# Designing a minibinder for a bacterial ferredoxin

A lone proline sits among the hydrophobic and charged side chains of the site addressed here, a patch of loops, short helices and strands on the 2Fe-2S ferredoxin of Mucilaginibacter pineti. All structures and binding effects below are computed predictions, not measurements.

Target sequence: MINITIQNIEEETAVLDVQQFEGHSLMEALKSSGYDLLAACGGMALCASCRIEIEKGIGALAEPFGQELDTLDVLPDAAISSRLSCQLKVNQEMDGMHIRIPKS

Starting binder, 84 residues: DEARVRRFKRRFQYRLARAATRDEPVEVRLEEEEDGATAVGTARLVVIDGVTYARIEITIVYTDDDGRRRTERDETLLENTVVN

The binder lays its first helix across the site. Its Arg6, Arg7 and Arg15 form salt bridges with target Asp73, Asp70 and Glu63 respectively, while its Tyr14 rests against the proline, Pro64. Each design is made from the best one so far, called the template, and compared with it.

## Gln13Phe

Due to Gln13Phe, the predicted interaction is greatly reinforced. Both the old and new side chains reach from the first helix to target Ile80, but an aromatic ring is probably a better partner for that hydrocarbon surface than a polar amide.

Nearby, binder Arg10 gains contact with target Pro64 and Ile80, and binder Tyr14 moves its hydrogen bond from target Arg83 to the Ile80 backbone. Binder Arg18 loses its bond to the backbone of target Leu61. This design becomes the template.

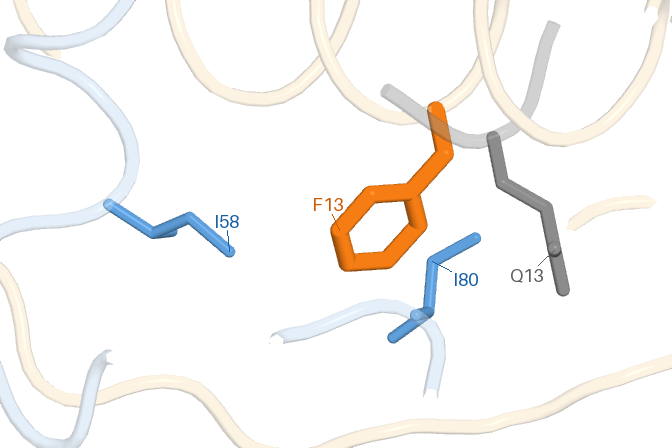
Gln13Phe with target Ile58 and Ile80, showing the old side chain in gray, the new one in orange and target residues in blue. Only one of the repeated predictions is pictured each time, with dashes for its possible hydrogen bonds; some don't hold up in repeat predictions, and the text doesn't count them.

## Asn80Val

Following Asn80Val, modelled binding to the target is enhanced. This binder loop position only grazes target Lys56 and Gly57, before and after, and binder Leu78 eases away from target Ile58. The contacts do not explain the gain. The mutation is carried forward.

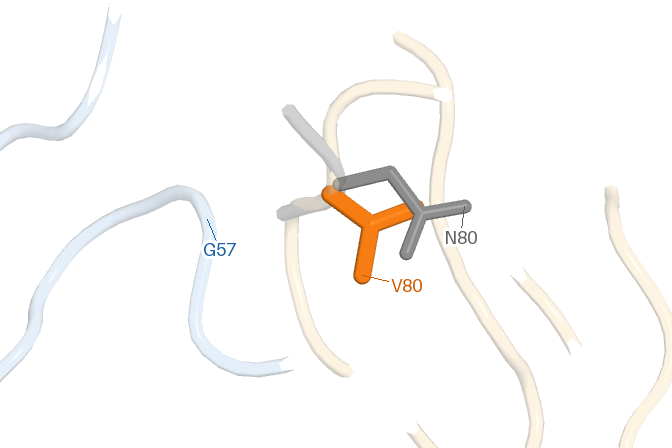
Asn80Val beside target Gly57.

## Lys9Trp

The Lys9Trp variant of the binder loses predicted affinity. Although position 9 is on the first helix, neither side chain keeps steady contact with the target, so the interface offers no direct explanation. The template retains lysine.

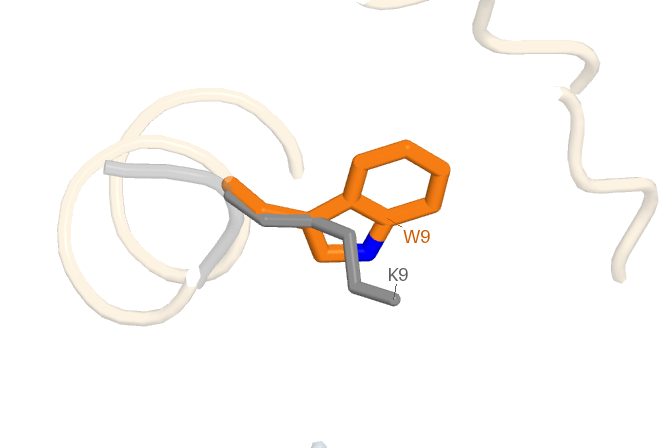
Lys9Trp, with no target residue near enough to draw.

## Phe13Ile + Ala17Ser

The Phe13Ile + Ala17Ser mutant is predicted to be roughly affinity-neutral. On the first helix, Ile13 still lies against target Ile80, and Ser17, like the alanine, only brushes target Ile58 and Gly59. This suggests that position 13 needs hydrophobic character more than a ring, though neither mutation is tested alone.

Binder Leu78 regains target Ile58, while binder Arg10 leaves target Leu69 and Leu72 and binder Glu79 loses its salt bridge to target Lys56. Neither mutation is kept.

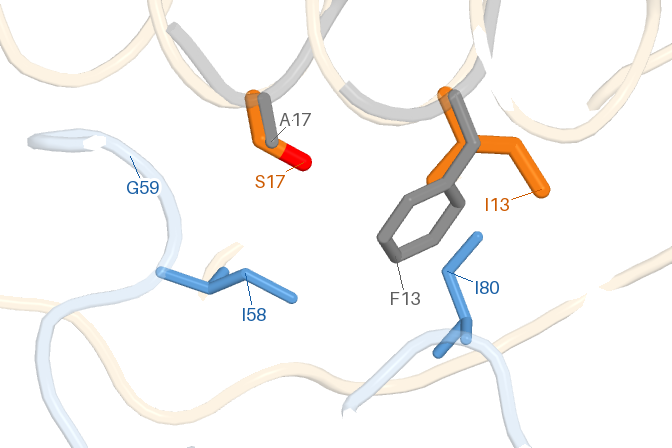
Phe13Ile + Ala17Ser with target Ile58, Gly59 and Ile80.

## Arg11Lys

Taken alone, the Arg11Lys variant is expected to bind about as tightly as the template. Lysine preserves this helix position's contacts with target Glu63 and Leu69, plausibly because it also offers a long aliphatic stem and a positive tip. Binder Val83 loses touch with target Glu93 at no apparent cost. Arg11 stays.

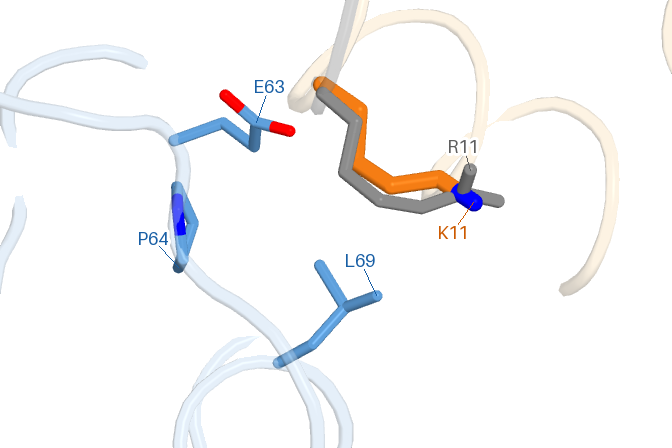
Arg11Lys with target Glu63, Pro64 and Leu69.

## Arg18Leu

Due to Arg18Leu, the computed interaction is severely undermined. From the first helix, the arginine lies against target Gly59, donates a hydrogen bond to the Ala60 backbone and forms a salt bridge with Glu93. Leucine can make neither polar interaction and hardly reaches Gly59, which probably accounts for much of the loss.

Binder Tyr14 also gives up target Leu61 and its bond to the Ile80 backbone, although binder Phe13 picks up target Ile58. The mutation is dropped.

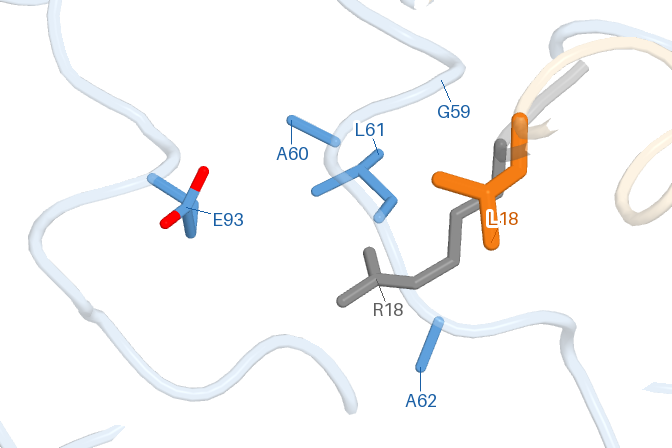
Arg18Leu with target Gly59, Ala60, Leu61, Ala62 and Glu93.

## Arg10Asn

Following Arg10Asn, predicted binding is sharply reduced. In the template, this helix arginine stretches across target Pro64, Leu69, Leu72 and Ile80 and hydrogen-bonds to the Ala79 backbone. Asparagine is probably too short to do both jobs, but the variant cannot be placed reliably on the target, so its contacts are unknown. The template is unchanged.

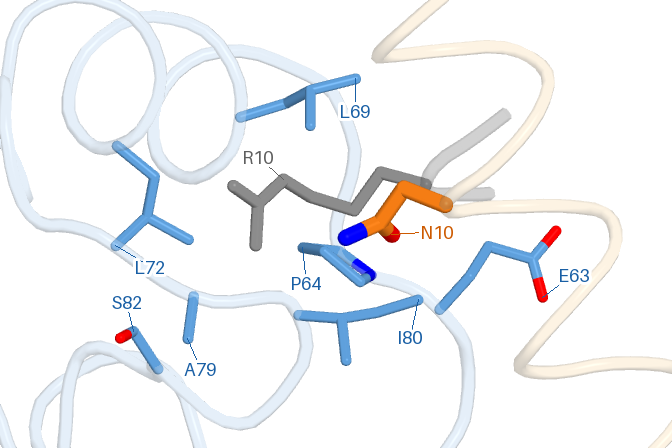
Arg10Asn amid target residues including Pro64, Leu69, Leu72, Ala79 and Ile80.

## Arg11His

The Arg11His variant loses a great deal of predicted affinity. Histidine still touches target Glu63 and even hydrogen-bonds to it, but no longer reaches Leu69. Since lysine keeps that contact and is tolerated, length and positive charge seem to matter here.

The effects spread along the helix: binder Arg6 loses its salt bridge to target Asp73, Arg10 its bond to target Ala79, and Tyr14 its contact with target Leu61. Gains elsewhere, including hydrogen bonds to target Arg83 and Gly59, apparently do not compensate. Arg11 is retained.

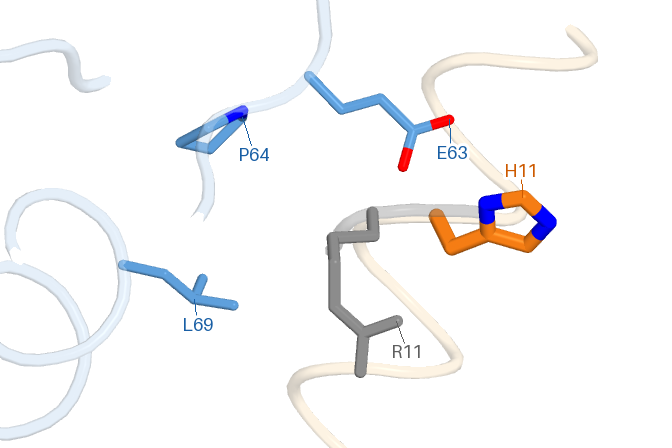
Arg11His with target Glu63, Pro64 and Leu69.

## Tyr14Leu + Arg18Lys

The prediction classes Tyr14Leu + Arg18Lys as strongly affinity-reducing. In the template, Tyr14 nestles among target Ile58, Leu61, Glu63, Pro64, Ile80 and Arg83 and hydrogen-bonds to the Ile80 backbone. Leucine lacks both its ring and its hydroxyl, while lysine at 18 keeps the charge but loses arginine's branched hydrogen-bonding tip.

No dependable bound structure emerges, and the loss cannot be assigned to either helix mutation alone. Both are discarded.

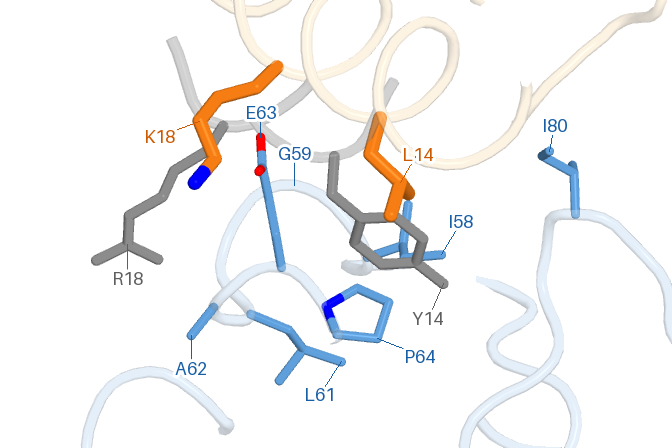
Tyr14Leu + Arg18Lys with target residues including Ile58, Gly59, Leu61, Pro64 and Ile80.

## Pro25Glu

On its own, Pro25Glu may well leave predicted binding as tight as the template's. Neither residue at this binder loop position engages the target steadily. Binder Leu78 settles onto target Ile58 without evident benefit, and the proline stays.

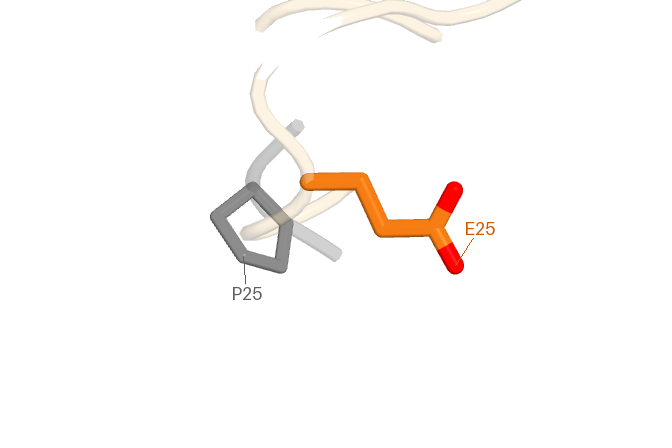
Pro25Glu, with no target residue close enough to show.

## Arg10Asp

Due to Arg10Asp, the modelled interaction is badly undermined. Aspartate touches only target Ile80, giving up Pro64, Leu69, Leu72 and the Ala79 hydrogen bond. The backbone bond between binder Glu79 and target Gly57 also disappears.

A negative charge probably suits this acidic site poorly, but neutral asparagine also fares badly, so the likelier shared cause is the loss of arginine's reach and positive tip. Arg10 remains.

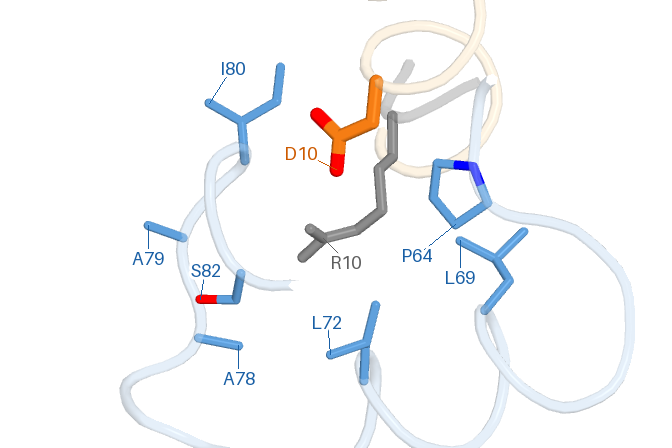
Arg10Asp with target residues including Pro64, Leu69, Leu72, Ala79 and Ile80.

## Ala37Ile + Val80Ile

Following Ala37Ile + Val80Ile, computed binding is essentially unaltered. Position 37, on the binder's second strand, has no lasting target contact in either form. The larger side chain at binder position 80 still only skims target Lys56 and Gly57, and binder Val83 parts from target Glu93. Neither mutation is adopted.

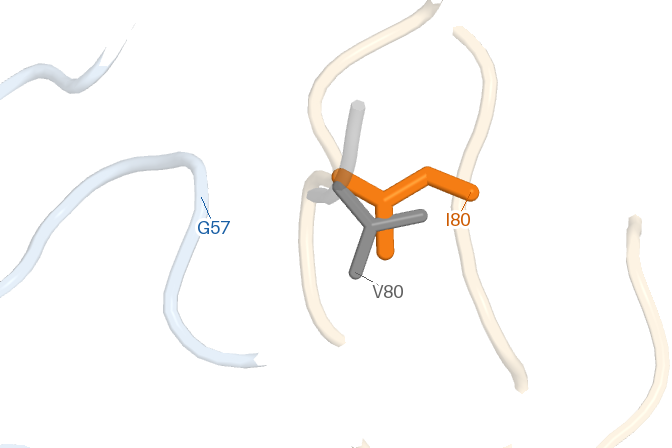
Val80Ile beside target Gly57.

## Thr42Ile + Leu78Val

The Thr42Ile + Leu78Val variant gains predicted affinity. On the fourth strand, Val78 sits against target Ile58, which the template's leucine only brushes. Position 42, on the second strand, makes no steady target contact before or after, and binder Val83 loses target Glu93.

Closer hydrophobic contact may help, as may the preference of valine and isoleucine for strands, but the two contributions cannot be separated. Both mutations enter the template.

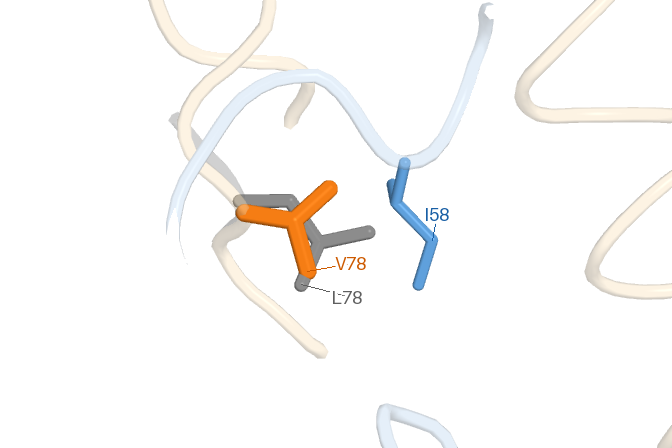
Leu78Val beside target Ile58.

## Arg7His

The Arg7His mutant comes out as approximately affinity-neutral in the prediction. The helix arginine's salt bridges to target Asp70 and Asp73 vanish, yet histidine lies against both aspartates and Leu69. These bridges therefore seem dispensable when the surface stays covered. The template keeps Arg7.

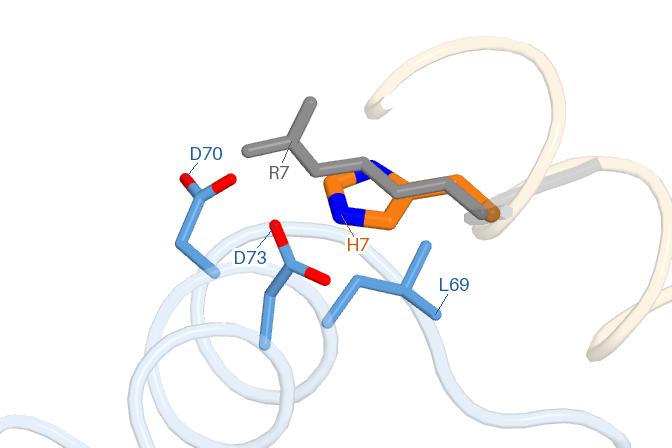
Arg7His with target Leu69, Asp70 and Asp73.

## Lys9Trp + Glu32Asp

Taken as a pair, Lys9Trp + Glu32Asp is expected to make binding far weaker than the template's. Neither Lys9 on the helix nor Glu32 on the first strand holds the target steadily, and the variant's placement is too uncertain for contacts to explain the loss. Lys9Trp is unfavorable alone on an earlier template and probably contributes, while the part played by Glu32Asp is unknown. Both are dropped.

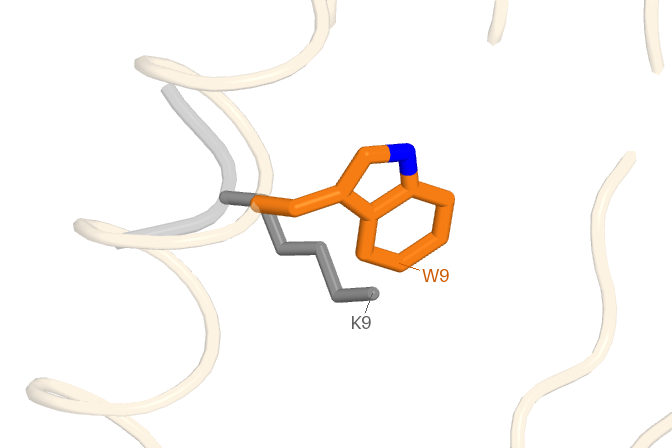
Lys9Trp, with no target residue within drawing distance.

## Glu79Met

With Glu79Met, the predicted interaction is largely undisturbed. Methionine on the fourth strand loses the salt bridge to target Lys56 but still leans on that residue and keeps the backbone hydrogen bond to Gly57.

Binder Thr21 gains a bond to the target Gly59 backbone, and binder Thr81 and Val83 meet target Lys56 and Ala60 respectively. Either the bridge matters little or these gains offset it. The mutation is not kept.

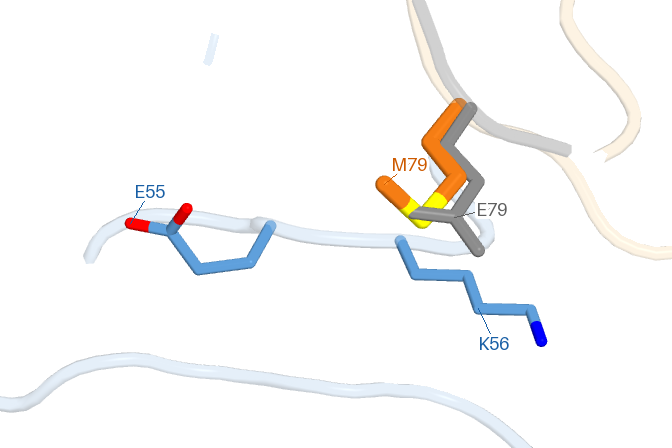
Glu79Met with target Glu55 and Lys56.

## The resulting binder

The best design carries Gln13Phe + Thr42Ile + Leu78Val + Asn80Val. It is predicted to bind far better than the starting binder, with a confidently modelled interface.

Final sequence: DEARVRRFKRRFFYRLARAATRDEPVEVRLEEEEDGATAVGIARLVVIDGVTYARIEITIVYTDDDGRRRTERDETLVEVTVVN

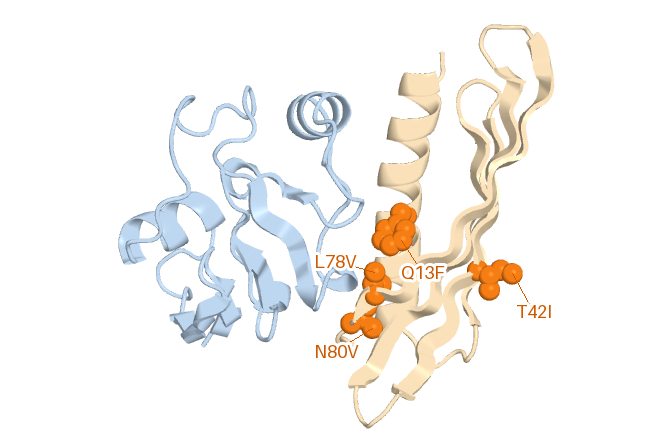
The whole final complex, with the target in pale blue, the binder in pale orange and side chains that differ from the start as orange spheres.

## What this target wants

The predictions favor a helix that combines long, positive side chains with hydrophobic ones. Binder Arg10 spans the patch around target Pro64 and Leu69, and binder Arg18 links the target's Ala60 backbone and Glu93. Binder position 11 accepts arginine or lysine. Position 13 does best with a hydrophobic residue against target Ile80, and binder Tyr14 appears central, though it is only mutated as part of a pair.

Outside the helix, the predictions favor valine at binder position 80, where isoleucine also seems tolerated, and Val78 against target Ile58 together with binder Ile42. The salt bridges of binder Arg7 and Glu79 look replaceable. The changes predicted to weaken binding, and so best avoided, are short polar or acidic residues at 10, histidine at 11, leucine at 18, tryptophan at 9 and the combination Tyr14Leu + Arg18Lys.